User: The target is a DUF4258 domain-containing protein from Paenibacillus, possibly just one domain of it: MTHEPLSTDTLLTLIPQLALQGNIILSSHAEQRLTQPDRNFTFERLQFILKHPMNITPEWDDERKVYKYKVKGFNKRHAVVSLIISNTYIKVVTVF

The starting antibody Fv is: VH: QVQLQQSGPELVRPGASVKMSCKASGYTFTESFMHWVKQRPGQALEWIGMIFPGYDKITLNQKFRGKATLNVDKSSNTAYMQLSSLTSEDSAVYYCARVALNSAYWGQGTTLTVSS VL: DIQMTQSPASLSASVGETVTITCRASENIDEYLTWYQQKQGKSPQLLVYNANNLGEGVPSRFSGSGSGTQFSLKINSLQPEDFGGYFCQHVSPRTRTFGGGTKLEVK

How does it sit?

Model: All structures and binding outcomes here come from prediction rather than measurement. Numbering runs sequentially along the heavy chain (HC) and light chain (LC).

HC Phe33, Phe52, Tyr55 and Lys57 surround target Ile25, on a strand, while HC Leu101 reaches the target helix carrying Gln17 and Gln21. LC Tyr32 and Pro93 meet the target around Leu20, Phe43, Gln47 and Lys51.

User: What happens with HC p.Phe33Lys + LC p.Tyr32Val?

Model: By the model, this variant is less likely to bind than the start. HC Phe33 rests against target Asn23 and Ile25, and LC Tyr32 covers target Leu20 and hydrogen-bonds to Lys51. The variant cannot be placed reliably, but putting a charge beside an isoleucine may be costly.

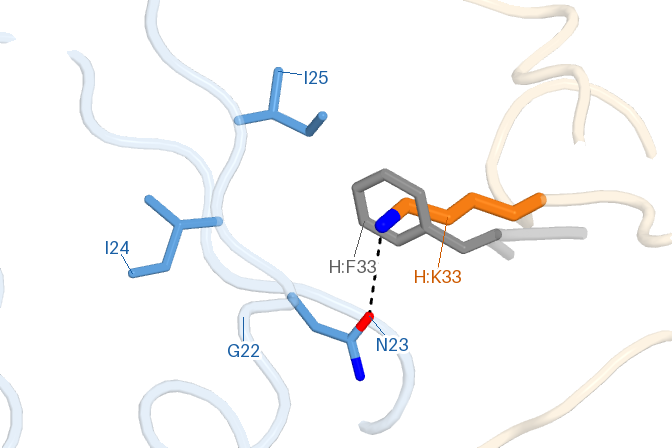
HC p.Phe33Lys near target Asn23 and Ile25, with the old side chain gray, the new one orange and target residues blue. Only one of the repeated predictions is pictured each time, with dashes for its possible hydrogen bonds; the discussion ignores those that don't recur across predictions.

User: And HC p.Tyr55Gly + LC unchanged, with HC p.Leu101Thr as well?

Model: Predicted binding becomes less likely. Glycine removes the HC Tyr55 side chain that meets target Ile25 and Lys91, and threonine offers less nonpolar surface than HC Leu101 presents to target Gln17 and Leu18. Either loss could matter, and the new pose is uncertain.

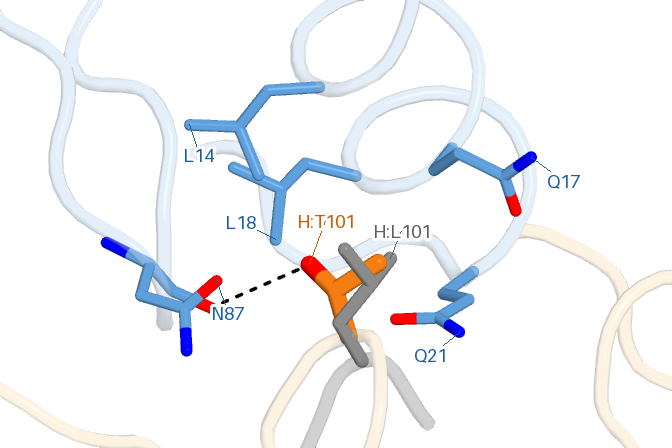
HC p.Leu101Thr near target Gln17, Leu18 and Gln21.

User: What about LC p.Asn50Trp + p.Pro93Thr?

Model: The model finds it far less likely to bind. LC Asn50 only grazes target Gln17 and Leu20, while LC Pro93 nestles against target Gly22, Phe43 and Gln47. No dependable pose emerges; tryptophan may be too bulky, or threonine too polar.

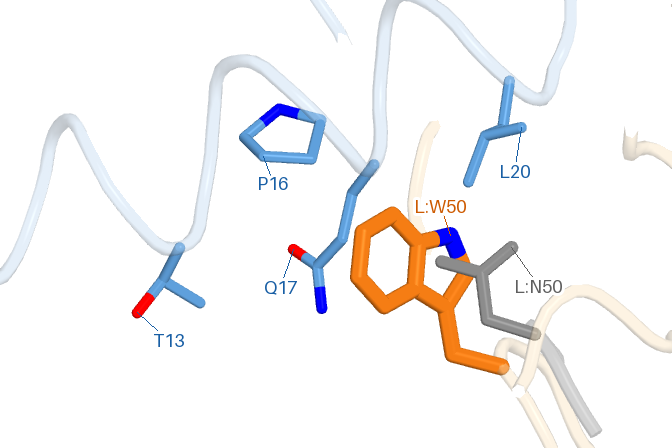
LC p.Asn50Trp near target Gln17 and Leu20.

User: How does HC p.Arg98Thr + LC p.Asn50Leu fare?

Model: It is less likely to bind, by the model. HC Arg98 just brushes target Thr88, and LC Asn50 is similarly peripheral. With no reliable placement for the variant, these faint contacts don't explain the drop.

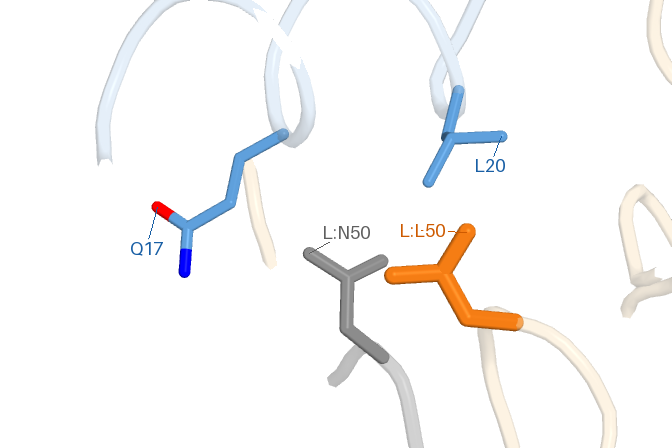
LC p.Asn50Leu near target Gln17 and Leu20.

User: And HC p.Phe33Leu + p.Arg98Trp?

Model: Binding is again predicted to be less likely, and the pose is unresolved. Leucine keeps HC position 33 nonpolar but may not match the ring's flat fit against target Asn23 and Ile25. Losing HC Arg98 could instead disturb its own loop.

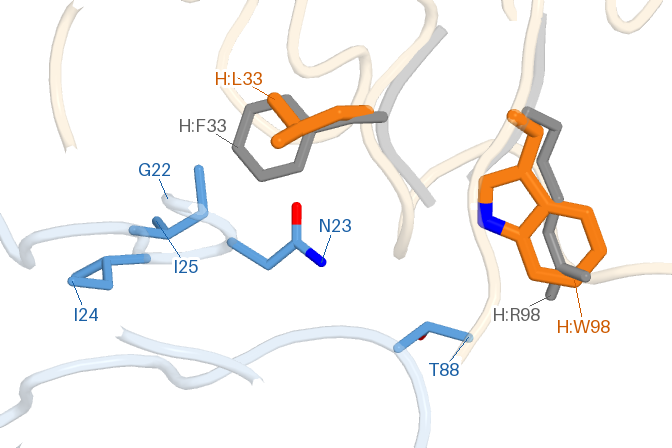
HC p.Phe33Leu + p.Arg98Trp laid onto the earlier pose, near target Asn23, Ile25 and Thr88.

User: What does HC p.Phe52Asp + LC p.Asn50Leu do?

Model: It makes binding much less likely in the model. HC Phe52 lies against target Ile25 and Tyr89, a greasy patch that probably suits a carboxylate poorly. The variant has no trustworthy pose, and the LC replacement may contribute too.

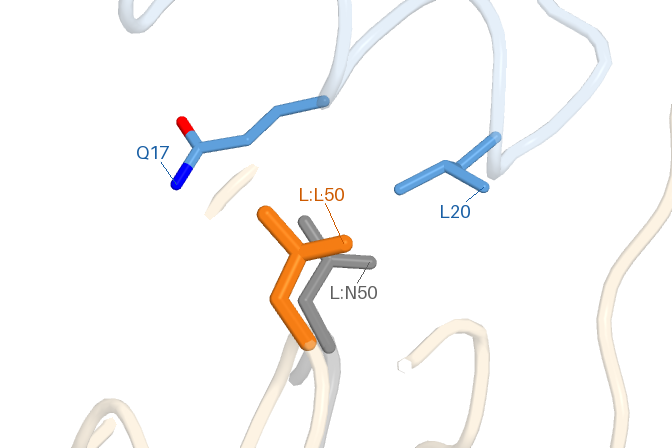
LC p.Asn50Leu laid onto the earlier pose, near target Gln17 and Leu20.

User: How about HC p.Phe52Asn + LC p.Tyr32Phe?

Model: This pair is far less likely to bind, by the model, which cannot settle its position. Asparagine is uncharged but still gives up the ring against target Ile25 and Tyr89. LC Phe32 also lacks the hydroxyl that bonds to target Lys51.

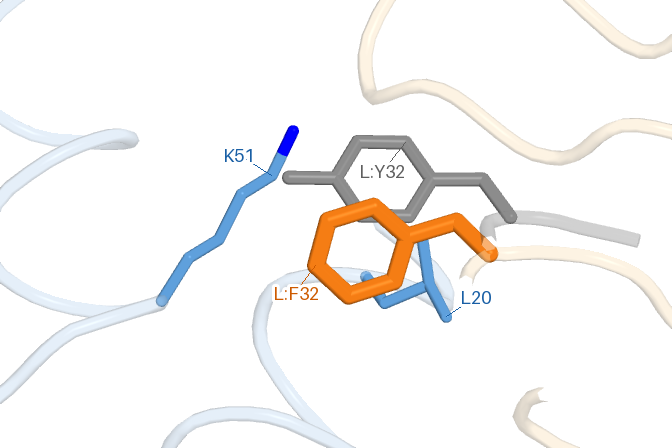
LC p.Tyr32Phe near target Leu20 and Lys51.

User: And HC p.Phe52Trp + LC p.Ser92Leu?

Model: The predicted likelihood of binding falls steeply. Tryptophan is aromatic but may overfill the space by target Ile25 and Tyr89, while leucine enlarges LC Ser92, which only skims target Leu20. Without a firm pose, crowding remains a guess.

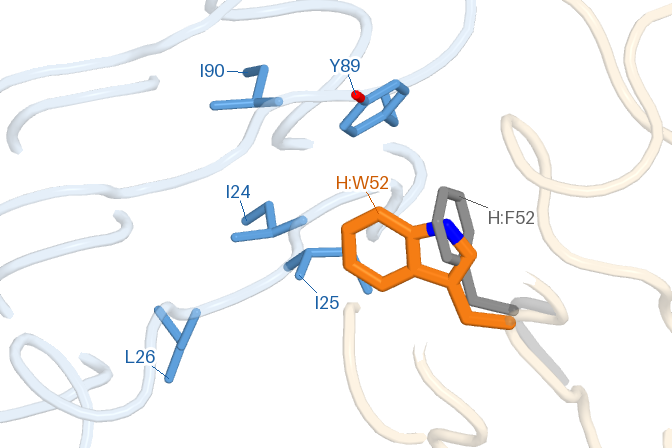
HC p.Phe52Trp laid onto the earlier pose, near target Ile25 and Tyr89.

User: What comes of HC p.Lys57Tyr + LC p.Pro93Leu?

Model: By the model it is more likely to bind, and it becomes the best design so far. HC Tyr57 gives up the lysine's salt bridge to target Glu31 but keeps Ile25, reaches Leu26 and hydrogen-bonds to that residue's backbone. LC Leu93 leaves target Gly22, keeps Phe43 and Gln47, and adds Ile24 and Leu46.

Elsewhere, polar bonds to target Lys51 and Lys91 disappear. The added nonpolar contact plausibly outweighs them, though neither replacement can take sole credit.

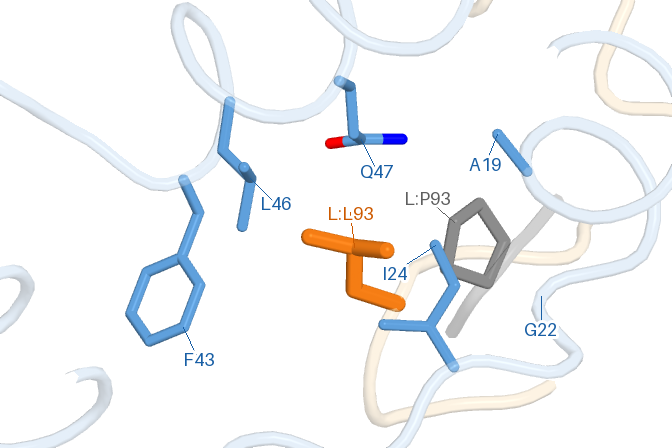
LC p.Pro93Leu near target Ile24, Phe43, Leu46 and Gln47.

User: From that design, what about HC p.Tyr57Leu + p.Leu101Thr?

Model: The model rates it much less likely to bind and gives no clear pose. Leucine cannot make the tyrosine's side-chain hydrogen bond to the target Leu26 backbone. Threonine may also fill the space beside target Gln17 and Gln21 less well than HC Leu101.

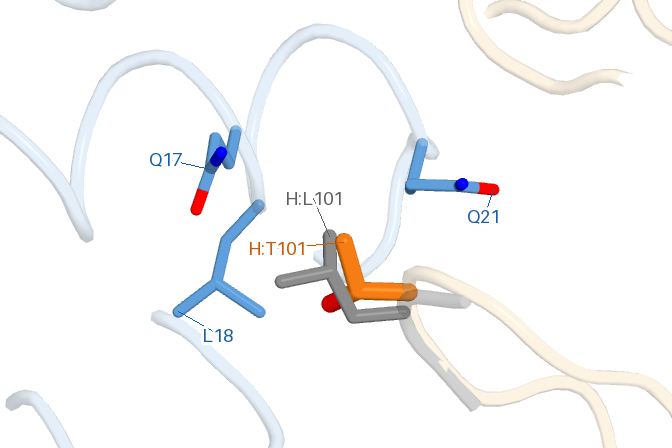
HC p.Leu101Thr laid onto the earlier pose, near target Gln17, Leu18 and Gln21.

User: And HC p.Ser32Pro + p.Tyr55Ser?

Model: Binding is computed to be far less likely, with placement uncertain. HC Tyr55 now spans target Ile25, Tyr89 and Lys91, which serine is probably too short to reach. HC Ser32 only brushes target Thr88, but proline could distort its loop.

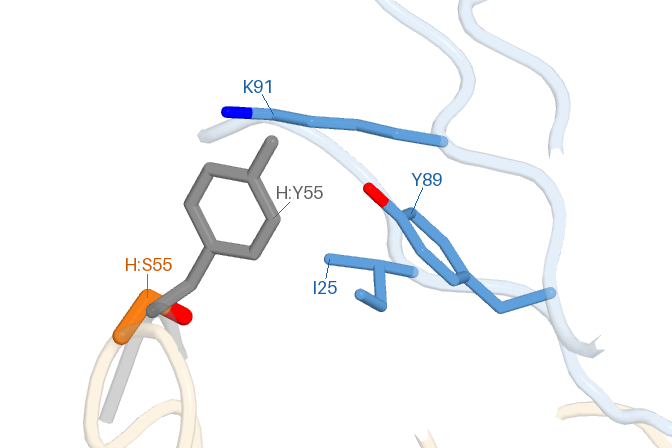
HC p.Tyr55Ser laid onto the earlier pose, near target Ile25, Tyr89 and Lys91.

User: What happens with LC p.Asp30Arg + p.Arg94Gly?

Model: This variant is much less likely to bind, by the model. LC Arg94 forms a salt bridge with target Glu31 and leans on Phe43, and glycine can do neither. Arginine at LC position 30 may also repel nearby target Lys51, though no reliable pose shows this.

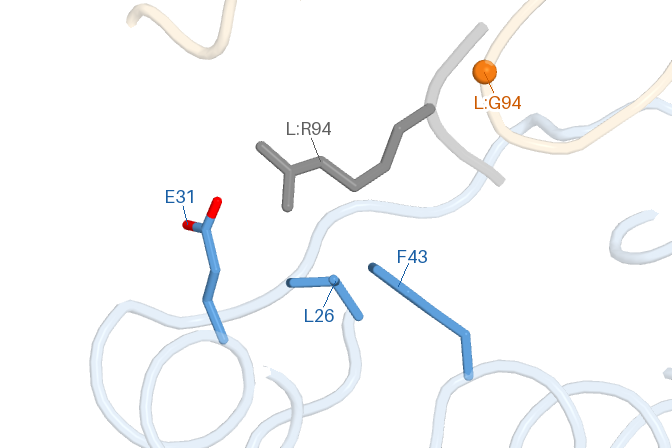
LC p.Arg94Gly near target Leu26, Glu31 and Phe43.

User: And LC p.Asn50Leu + p.Arg96Asn?

Model: The model puts it far behind in likelihood of binding and leaves the pose in doubt. LC Arg96 hydrogen-bonds to the target Gly22 backbone, probably beyond asparagine's reach. LC Asn50 now lies against target Leu20, and leucine there would keep similar bulk without the polar amide.

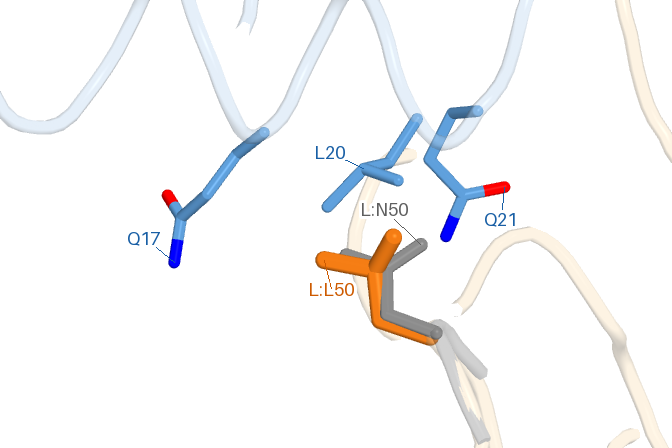
LC p.Asn50Leu laid onto the earlier pose, near target Gln17, Leu20 and Gln21.

User: How does HC p.Tyr55Phe + p.Tyr57Asn compare?

Model: It is less likely to bind, according to the model. HC Phe55 keeps target Ile25 and Lys91 but loses Tyr89. HC Asn57 keeps only Ile25, losing both the contact with target Leu26 and the bond to its backbone. This suggests that reach matters along the strand.

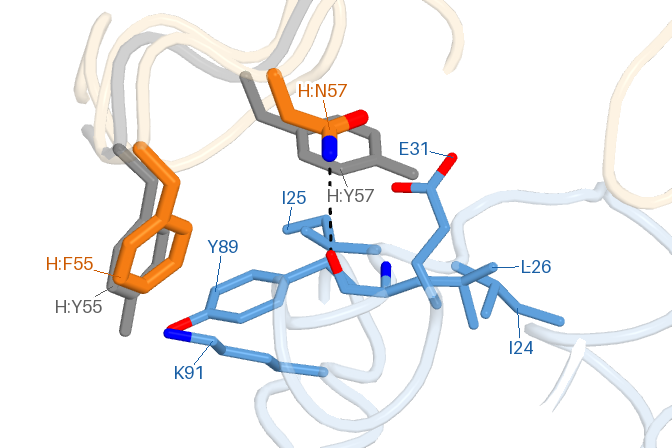
HC p.Tyr55Phe + p.Tyr57Asn near target Ile25, Leu26, Tyr89 and Lys91.

User: What about HC p.Ser32Asn + LC p.Tyr32Ser?

Model: The model finds it far more likely to bind, so both replacements join the best design so far. HC Asn32 rests against target Thr88, which serine only grazed. LC Ser32 loses the tyrosine's contact with target Gln47 but stays against Leu20 and hydrogen-bonds to its backbone.

Nearby, LC Asp30 regains its salt bridge to target Lys51 as LC Glu31 loses its own, and LC Asn50 bonds to the target Gln17 backbone. A small polar residue may let the light chain settle closer, which could explain why serine fares differently from valine and phenylalanine. The HC replacement may share the credit.

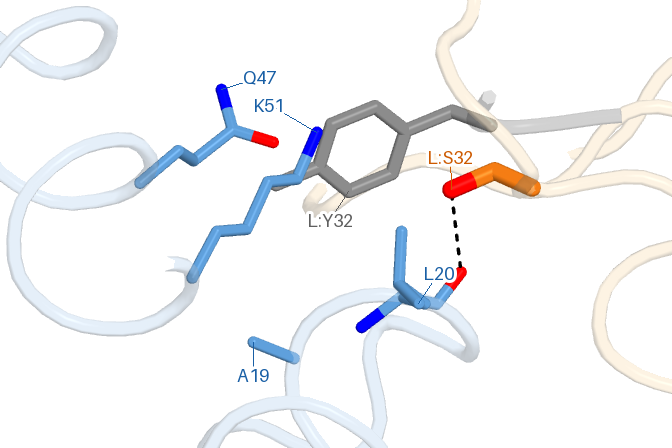
LC p.Tyr32Ser near target Leu20, Gln47 and Lys51.

User: And HC p.Glu31Asp + p.Leu101Ile?

Model: It is about as likely to bind, by the model, so neither replacement is kept. Both positions retain the hydrogen bonds from their own backbones, to target Thr88 and Gln21 respectively. HC Asp31 adds contact with target Tyr89 and HC Ile101 with Leu18, while LC Asn50 loses its bond to target Gln17. These conservative replacements seem tolerated.

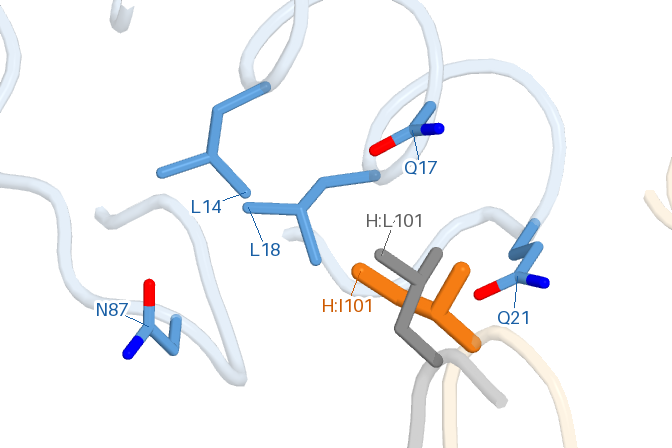
HC p.Leu101Ile near target Gln17, Leu18 and Gln21.

User: What does HC p.Tyr55Glu + LC p.Val91Ser give?

Model: Binding becomes more likely in the model, and this is now the best design so far. HC Glu55 loses target Tyr89 but stays against Ile25 and forms a salt bridge with Lys91. Unlike glycine or serine, glutamate offers both reach and a complementary charge.

LC Ser91 keeps valine's contact with target Gln21 and adds a hydrogen bond to the Leu20 backbone. Elsewhere, HC Tyr57 bonds to target Glu31, while LC Leu93 leaves target Ile24 and Phe43. Either replacement could drive the gain.

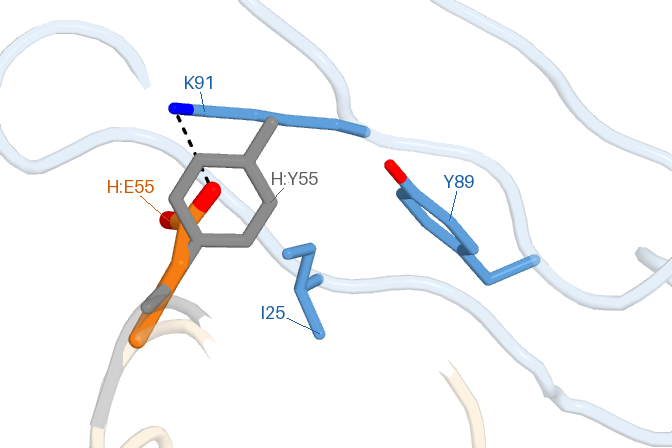
HC p.Tyr55Glu near target Ile25, Tyr89 and Lys91.

User: And HC p.Asn102Gly + LC p.Asn53Leu?

Model: The predicted likelihood of binding is essentially unchanged, and the pair is not kept. Neither asparagine contacts the target consistently. HC Gly102 and LC Leu53 only skim target Gln21 and Gln17 respectively, so both positions seem peripheral.

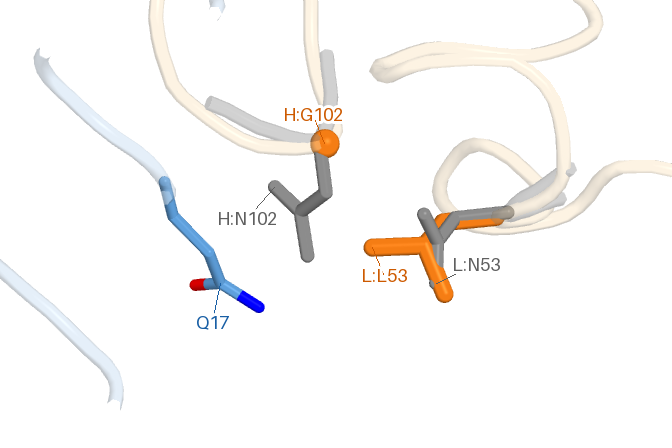
HC p.Asn102Gly + LC p.Asn53Leu, shown with target Gln17.

User: Which design is best overall?

Model: The one carrying HC p.Ser32Asn + p.Tyr55Glu + p.Lys57Tyr and LC p.Tyr32Ser + p.Val91Ser + p.Pro93Leu. By the model, it is far more likely to bind than the start, and its interface is confidently predicted.

Its sequence is: VH: QVQLQQSGPELVRPGASVKMSCKASGYTFTENFMHWVKQRPGQALEWIGMIFPGEDYITLNQKFRGKATLNVDKSSNTAYMQLSSLTSEDSAVYYCARVALNSAYWGQGTTLTVSS VL: DIQMTQSPASLSASVGETVTITCRASENIDESLTWYQQKQGKSPQLLVYNANNLGEGVPSRFSGSGSGTQFSLKINSLQPEDFGGYFCQHSSLRTRTFGGGTKLEVK

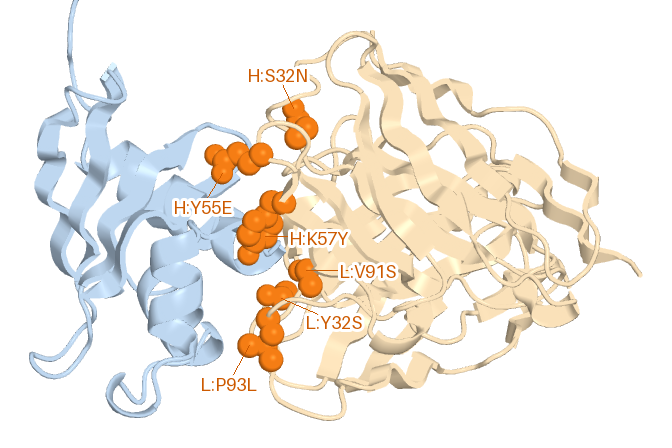
The whole final complex, with the target pale blue, the binder pale orange and side chains that differ from the start as orange spheres.

User: What does this target want from a binder?

Model: Every variant changes a pair of residues, so individual preferences are inferences. Around target Ile25, the predictions favor phenylalanines at HC 33 and 52, a tyrosine at HC 57 that reaches the Leu26 backbone, and glutamate at HC 55 facing Lys91.

Along target Gln17 to Gly22, they favor hydrogen bonds to the backbone, from small serines at LC 32 and 91, LC Asn50 and the long LC Arg96. HC 101 suits leucine or isoleucine. Around the edges, they favor HC Asn32 by target Thr88, LC Leu93 by target Glu44 and Gln47, LC Asp30 opposite target Lys51, and LC Arg94 opposite target Glu31.

The predictions argue against polar or oversized residues at HC 52, very short ones at HC 55, threonine at HC 101 and hydrophobic ones at LC 50. They also discourage replacing HC Arg98, although it hardly contacts the target.